The target is the acetoin utilization protein AcuB from Gammaproteobacteria, or possibly one domain of it. The site is a largely helical surface toward its C-terminal end, where aromatic and aliphatic side chains are bordered by charged ones. The starting design is a 75-residue helical minibinder.

Target sequence: MKIEKIMTKEIVSVQMDNTLAHVKQLFENHKFHHLLVIENKKLVGILSDRDFLKAISPNIDTAMESIKDVASLNKRVHQIMSRKLVTLHPNNGLFSAIQTFNKHRVSCIPVVTSDNQAVGILSWRDVFTYIETKQLEKLLAQ

Starting binder sequence: MSELERFNAVMDSEEFDPVLAETVRAIYRAVGRREFLRRLRRGDDGDEEVAEFFRRALRALGEHLERRLRRALAQ

Here is the predicted structure of the unmutated complex.
Amino acid sequence: MKIEKIMTKEIVSVQMDNTLAHVKQLFENHKFHHLLVIENKKLVGILSDRDFLKAISPNIDTAMESIKDVASLNKRVHQIMSRKLVTLHPNNGLFSAIQTFNKHRVSCIPVVTSDNQAVGILSWRDVFTYIETKQLEKLLAQ
Amino acid sequence: MSELERFNAVMDSEEFDPVLAETVRAIYRAVGRREFLRRLRRGDDGDEEVAEFFRRALRALGEHLERRLRRALAQ
């Protein structure tokens, strides 16, 4: 079973020089917890919603918000992104993906081609949802 | 025919991946089917308790697949 069949193919990404204001909008408008950082079609980093929240003032979007608090949104993606990348290839199998999840204790893994172009993202939820959906489809078909 | 018997019949069919069937059983044994399905459908990945629950499920899955691979290589 190749992971390209089960991965999320919709990729929302940012560039290294994008501001955290842009990142804030992306996390607010979508339900994902990670953003891929892509430069020249290549994956260069990853940014979690937790990393984002740690980097900005906790007063943003509250009654305590000041101009100085809003200025924290002028920080750039490259200042807070993770450069330690754990990746998979779309032709990798489910077993290899599970080993990678367990070895690196990560919740999601970018899927990249041999030339480091991002083609999707695989979460443990994608894996379990596929397993459960496939099992249910077989039971109902009989 | 019971629901369990039907489930097992599907898992053993040539049209279903036998490894997938065994992995489902391993997950259910490790964390419980009812709780697994309930948490899987809620979508709350940010809760540390939920994250640890699924980490246990992933470990059980990985150990099961490694054990199956070892058995195949020993033959």

No affinity has been measured here, and every structure and binding outcome is a computed prediction.

In the starting model, the binder's fourth helix lies along target F95, I98, F101, W124 and F128. Its second and third helices also reach F128, while the acidic stretch after the third helix meets target R50 and R125. Each mutant is compared with the parent sequence, meaning the best design up to that point. Substitutions are always in the binder, and residues of the target are identified as such.

When you put E15S and L61R into the binder, predicted affinity falls sharply. The model no longer settles on a credible complex. E15 is a loop residue with no stable contact, whereas L61, in the fourth helix, rests against target I98. Placing a charge against that hydrophobic side chain is the likelier problem, though the two substitutions are not tested apart.

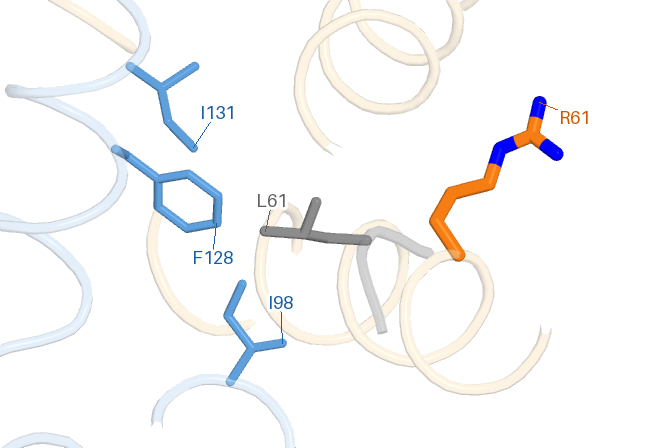
L61R laid onto the parent's pose near target I98, F128 and I131, with the old side chain in gray, the new one in orange and target residues in blue. Here and below, any dashes link polar atoms that lie close in one sampled model; the text goes by what most predictions agree on, which may be fewer bonds.

Introduced together, R6Y, F7E and F54L are a major setback for predicted binding. No reliable pose emerges. R6 and F7, in the first helix, have no lasting contact with the target, but F54 in the fourth lies against target W124 and F128. Leucine may cover those rings less well, and glutamate at position 7 could also unsettle the binder's own fold.

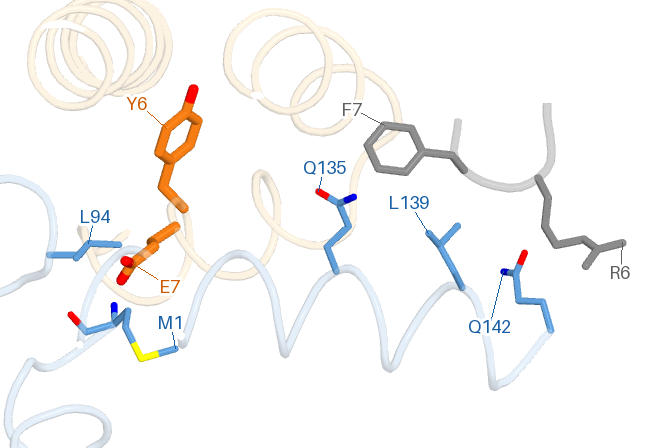
F7E and R6Y laid onto the parent's pose, with target M1, L94, Q135, L139 and Q142.

Modelled binding by the F36R, E48N, L58S mutant trails far behind that of the parent sequence. Its placement is uncertain, and all three original residues have jobs at the interface. F36 contacts target F128, E48 forms a salt bridge with target R50, and L58 sits against target F101, W124 and F128. Losing nonpolar surface and a charge pair at once could explain the result, without singling out any substitution.

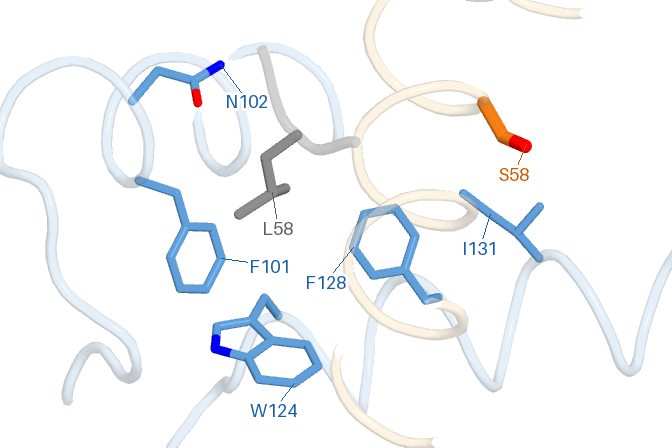
L58S laid onto the parent's pose, with target F101, N102, W124, F128 and I131.

Relative to the parent sequence, Y28A with D45F is predicted to strongly disfavor complex formation. The model cannot dock this mutant with confidence. In the parent, loop residue D45 leans on target W124 and pairs with target R125, a salt bridge that phenylalanine cannot make. Y28, in the second helix, has no persistent target contact, but its ring may support the fold.

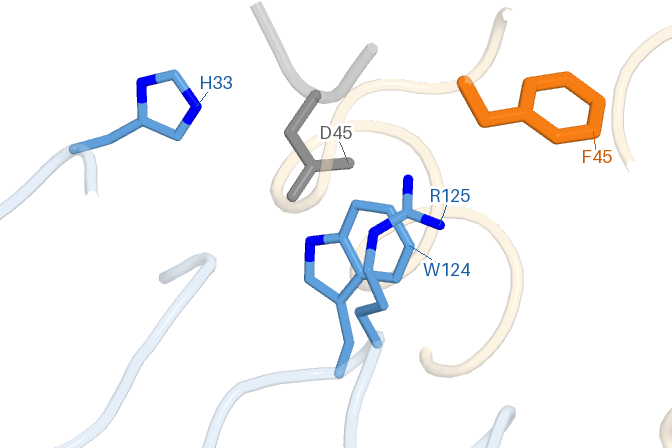
D45F laid onto the parent's pose, with target H33, W124 and R125.

The takeaway for L40I is that predicted binding deteriorates. L40, in the third helix, contacts target F128 and makes a hydrogen bond involving the backbone with target R125. Isoleucine keeps the first interaction and loses the second. It is just as hydrophobic as leucine, so shape probably matters: branching next to the backbone may shift this part of the helix.

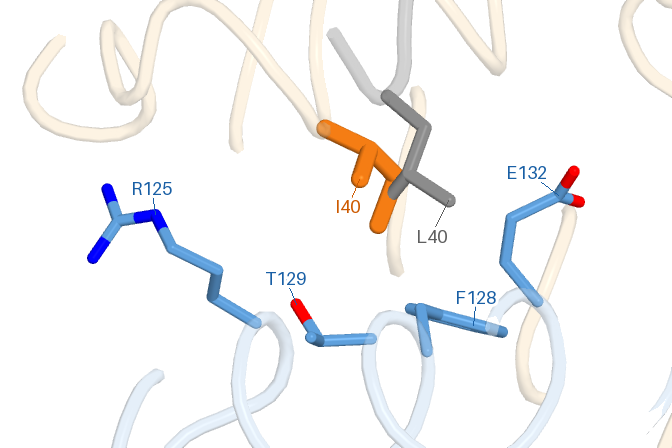
L40I beside target R125, F128, T129 and E132.

Given R41L and E48S, computed binding drops steeply. No convincing bound arrangement remains. R41, in the third helix, only grazes target R125 in the parent, while E48 has its salt bridge to target R50. Both mutants that remove the E48 charge fare badly, which suggests that the pairing is useful, although each carries other changes.

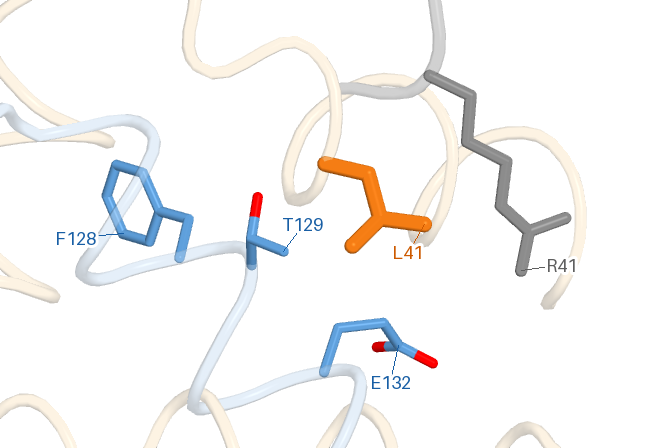
R41L laid onto the parent's pose, with target F128, T129 and E132.

Putting F36M into the binder lowers predicted affinity greatly. This substitution alone leaves the pose in doubt. Methionine is nonpolar but flexible, and it lacks the flat ring that F36 presents to target F128. Position 36 therefore seems to need more than hydrophobicity, whether for that contact or for holding the third helix in place.

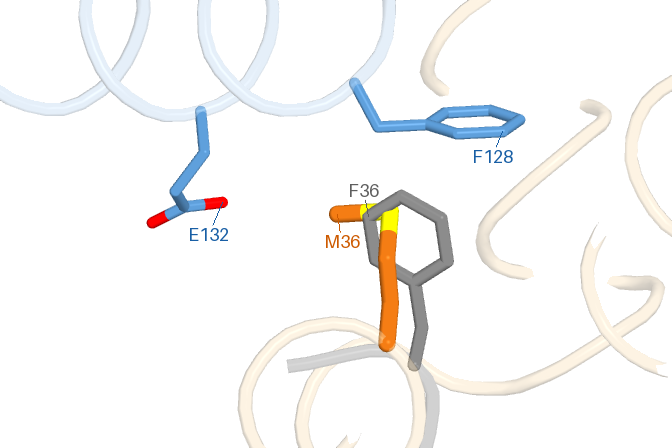
F36M beside target F128 and E132.

Introduced on its own, L40S is a severe setback for modelled binding. The binder loses any well-defined position on the target. Serine is too small and polar to replace leucine against target F128. Since isoleucine does less harm, nonpolar bulk appears to be the first requirement here, with exact shape a further one.

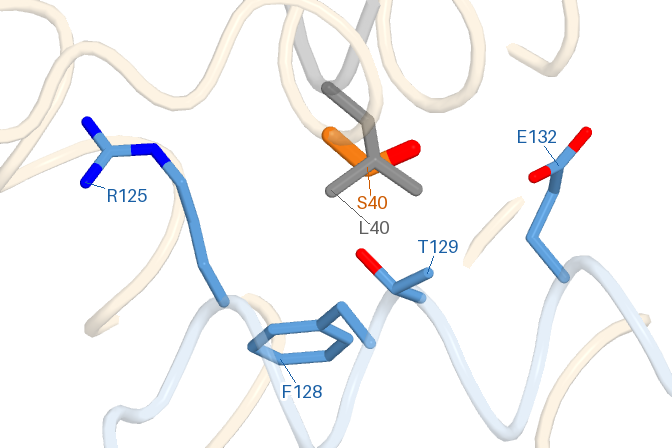
L40S beside target R125, F128, T129 and E132.

Predicted binding by the R6M, F16L, L40Y mutant trails that of the parent sequence. Positions 6 and 16 have no stable target contact before or after. Y40 retains leucine's interactions with target R125 and F128 and adds hydrogen bonds to target T129 and E132, while binder L37 loses its contact with E132. The larger ring may crowd its neighborhood, or the other substitutions may affect the fold. Either way, added hydrogen bonds do not guarantee a better design.

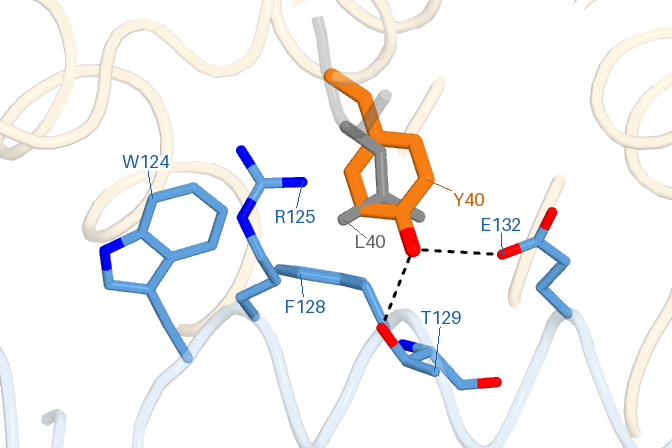
L40Y beside target W124, R125, F128, T129 and E132.

Compared with the parent sequence, L40T with F54L is expected to disfavor the complex heavily. The model offers no trustworthy pose. Both original residues touch target F128, and F54 also covers target W124. Threonine is small, polar and branched near the backbone, combining the suspected drawbacks of serine and isoleucine. F54L has now appeared in two poor mutants, but never alone.

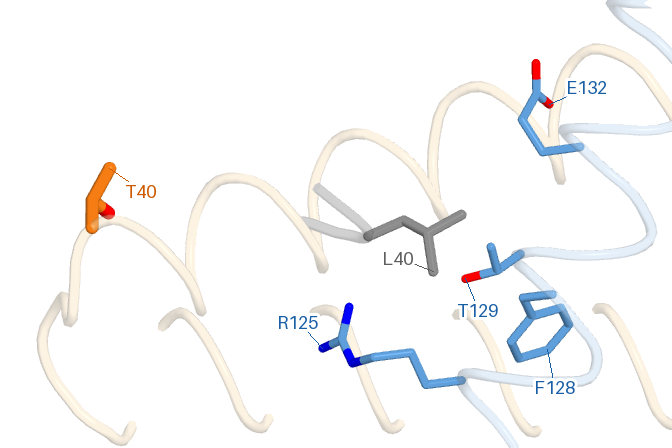
L40T laid onto the parent's pose, with target R125, F128, T129 and E132.

For N8D, the takeaway is that predicted binding improves. N8, in the first helix, has no regular contact with the target. D8 hydrogen-bonds to the backbone of target G93, F95 and S96, and to the S96 side chain. These residues lie at the start of a target helix, where free backbone NH groups suit a carboxylate, so the aspartate probably acts as a helix cap. Binder L4 and M11 also gain contacts with target Q99 and L94, respectively. N8D becomes part of the parent sequence.

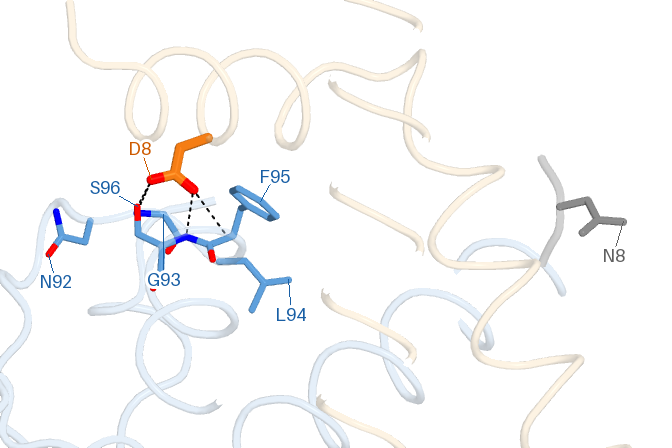
N8D, with the old binder laid onto the new pose, beside target N92, G93, L94, F95 and S96.

With L4Y, D8Q and L20K, modelled binding drops a long way. The pose becomes unreliable. In the parent, L4 lies against target F95 and Q99, D8 makes its new hydrogen bonds, and loop residue L20 merely brushes target I131 and Q135. Glutamine is longer than aspartate and uncharged, so it plausibly disrupts the cap, though the bulkier Y4 or the charged K20 may contribute.

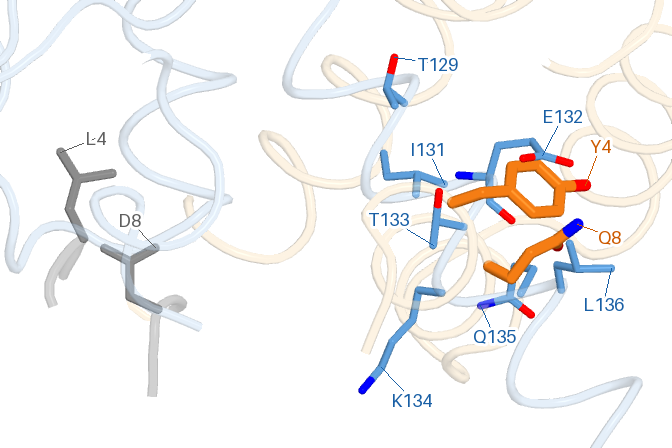
D8Q and L4Y laid onto the parent's pose, with target T129, I131, E132, T133, K134, Q135 and L136.

When V24I and R55Q go into the binder, predicted affinity rises substantially. In the second helix, V24 reaches only target Q135, while the longer I24 also meets target I131 and E132. In the fourth helix, R55 sits near the like charge of target R105, and Q55 replaces that apparent repulsion with a hydrogen bond. Binder D17 also gains a salt bridge with target K134, although L4 and L37 lose contacts with target Q99 and E132, respectively. Fuller packing and charge relief are both plausible causes, and both substitutions enter the parent sequence.

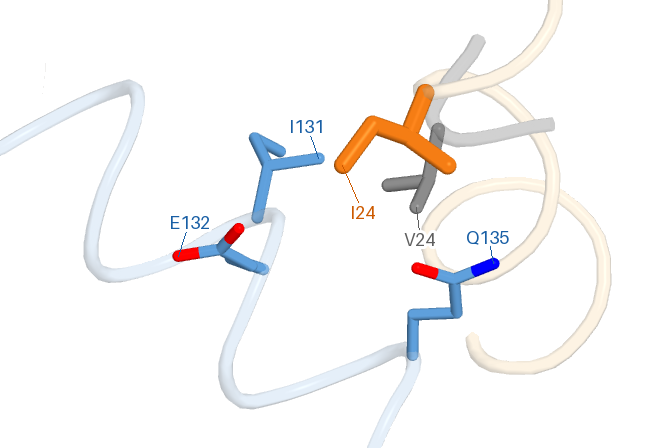
V24I beside target I131, E132 and Q135.

Introduced as a set, L20D, A51E and Q55R are an improvement for predicted binding. A51 has no stable contact, whereas E51 extends from the fourth helix to form a salt bridge with target R50. D20 gives up leucine's packing on target I131 and K134 and only skims target K138, but binder V19 takes over that packing and D17 pairs with K138. The restored R55 is again close to the charge of target R105, yet now lies against that residue and hydrogen-bonds to its backbone.

D8 loses its bonds to the backbone of target G93 and F95, so the gain comes with a trade. It also shows that glutamine at position 55 is not required for a favorable prediction. All three changes carry forward, leaving N8D, L20D, V24I and A51E as the differences from the start.

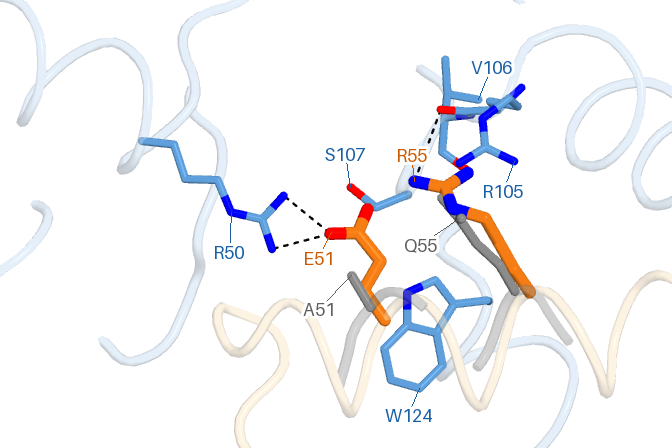
Q55R and A51E beside target R50, R105, V106, S107 and W124.

Computed binding by the F54Y, L58Y mutant falls short of that of the parent sequence. Y54 keeps the contacts with target W124 and F128. Y58 retains those of leucine, reaches target V127 and hydrogen-bonds to the backbone of target W124. Nearby, however, binder V50 loses target W124, E52 loses its salt bridge to target R105, and R55 loses its bond to the R105 backbone. The extra bulk and hydroxyl groups may nudge the fourth helix out of position.

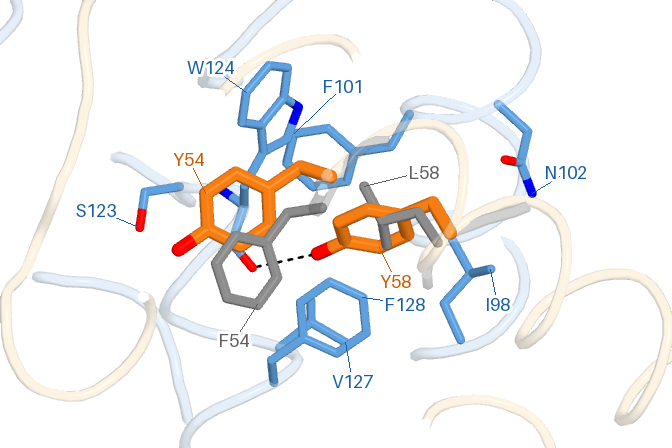
L58Y and F54Y beside target I98, F101, N102, S123, W124, V127 and F128.

Relative to the parent sequence, G46D, E51D and L58M seem to leave predicted complex formation about the same. D46 exchanges glycine's backbone hydrogen bond with target R50 for contacts with target H33 and W124 and a salt bridge to target R125, while binder D45 loses its hold on the latter two. The shorter D51 hydrogen-bonds to W124 instead of pairing with R50. M58 preserves leucine's contacts and extends to target V127, suggesting that a flexible nonpolar chain fits here. Gains and losses may cancel, and the parent is retained.

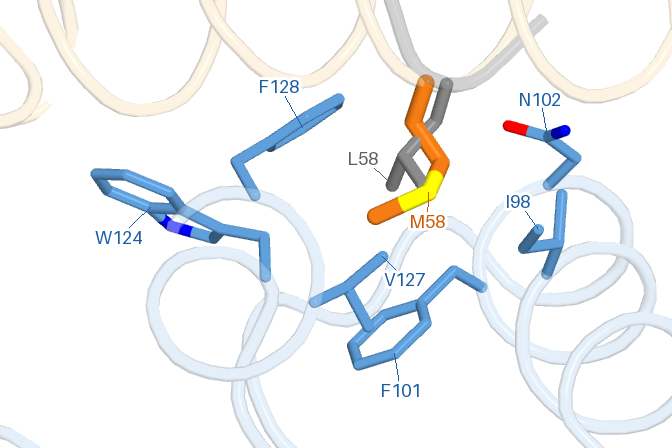
L58M beside target I98, F101, N102, W124, V127 and F128.

The takeaway for D17F, F36V and D47N is that expected binding deteriorates badly. None of the new side chains holds a stable target contact. F17 forfeits the salt bridge to target K138, V36 no longer reaches target F128, and N47 loses a marginal contact with target R50. Binder V19 and G43 also lose backbone hydrogen bonds with target K138 and R125, respectively. The result fits the earlier sensitivity of position 36, though the lost charges may matter too.

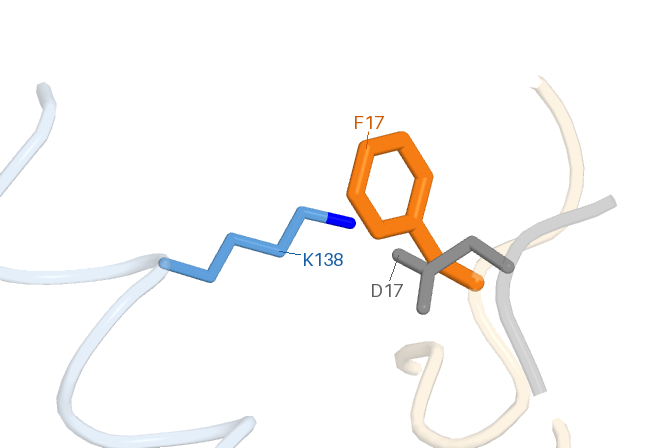
D17F beside target K138.

Given M11E, I24H and D47P, predicted binding stays roughly level. M11 lies against target L94 and F95, while E11 hydrogen-bonds to their backbone, apparently serving the same helix end as D8. H24 keeps the contact with target Q135, the only one I24 makes in this parent, and P47 gives up a faint contact with target R50. Elsewhere, binder D8 gains bonds to target N92 and G93, but R41 loses a salt bridge with target E132. These positions seem fairly tolerant, and the parent sequence stands.

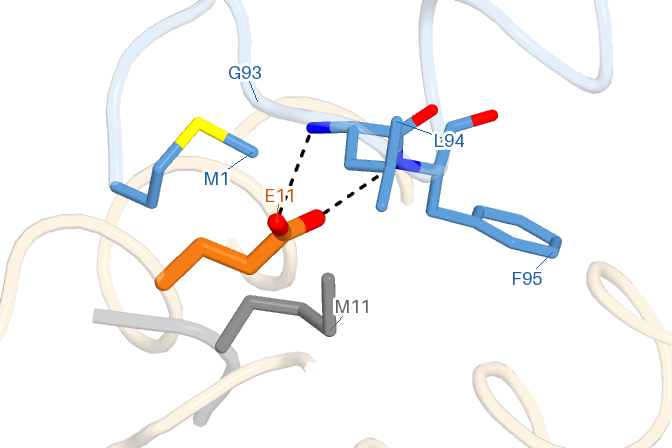
M11E beside target M1, G93, L94 and F95.

When you put F7Y, V19E and I27V into the binder, predicted affinity falls. Y7 contacts target F95 as phenylalanine does. E19 gains a hydrogen bond to target Y130 and a salt bridge to target K138, but lacks valine's packing on target I131. V27, in the second helix, also leaves I131 and touches target F128 instead. Reduced nonpolar cover over I131 may outweigh the new polar interactions, and these substitutions are not kept.

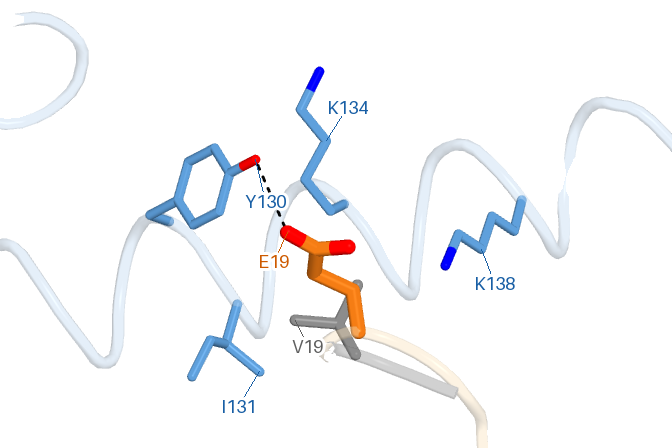
V19E beside target Y130, I131, K134 and K138.

The best design overall carries N8D, L20D, V24I and A51E. Its modelled interface is confident, and it is predicted to bind far better than the starting design.

Final binder sequence: MSELERFDAVMDSEEFDPVDAETIRAIYRAVGRREFLRRLRRGDDGDEEVEEFFRRALRALGEHLERRLRRALAQ

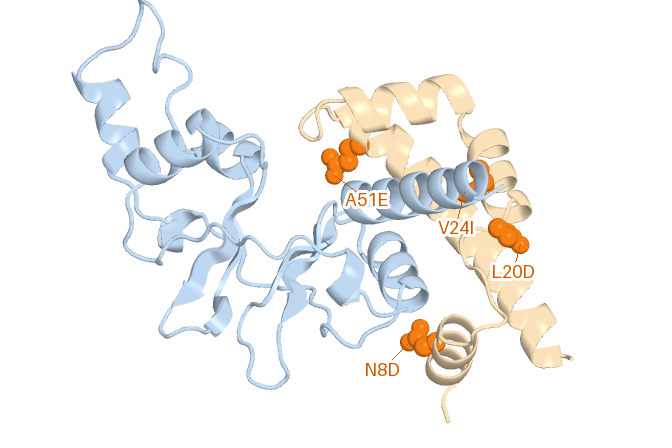
The final complex, with the target in pale blue, the binder in pale orange and the side chains that differ from the start as orange spheres.

The predictions favor a binder that covers the hydrophobic surface around target W124 and F128, extending to I98, F101 and I131, with closely fitted nonpolar side chains. The clearest preferences are phenylalanine at binder position 36 and leucine at 40, each supported by single substitutions. Combined mutants also argue for keeping F54 and L61, leucine or methionine at 58, and nonpolar V19 and I27 over target I131.

Around that center, the models favor polar groups with specific partners. Aspartate at binder position 8, beside the helix start at target G93 to S96, is the one gain traced to a single substitution. Acidic residues at binder positions 17, 45, 51 and 52 complement target K138, R125, R50 and R105, respectively. I24 and D20 arrive in favorable combinations, but their individual value is unresolved. The predictions argue against small or charged residues in the hydrophobic center, and against giving up a good nonpolar fit simply to add hydrogen bonds.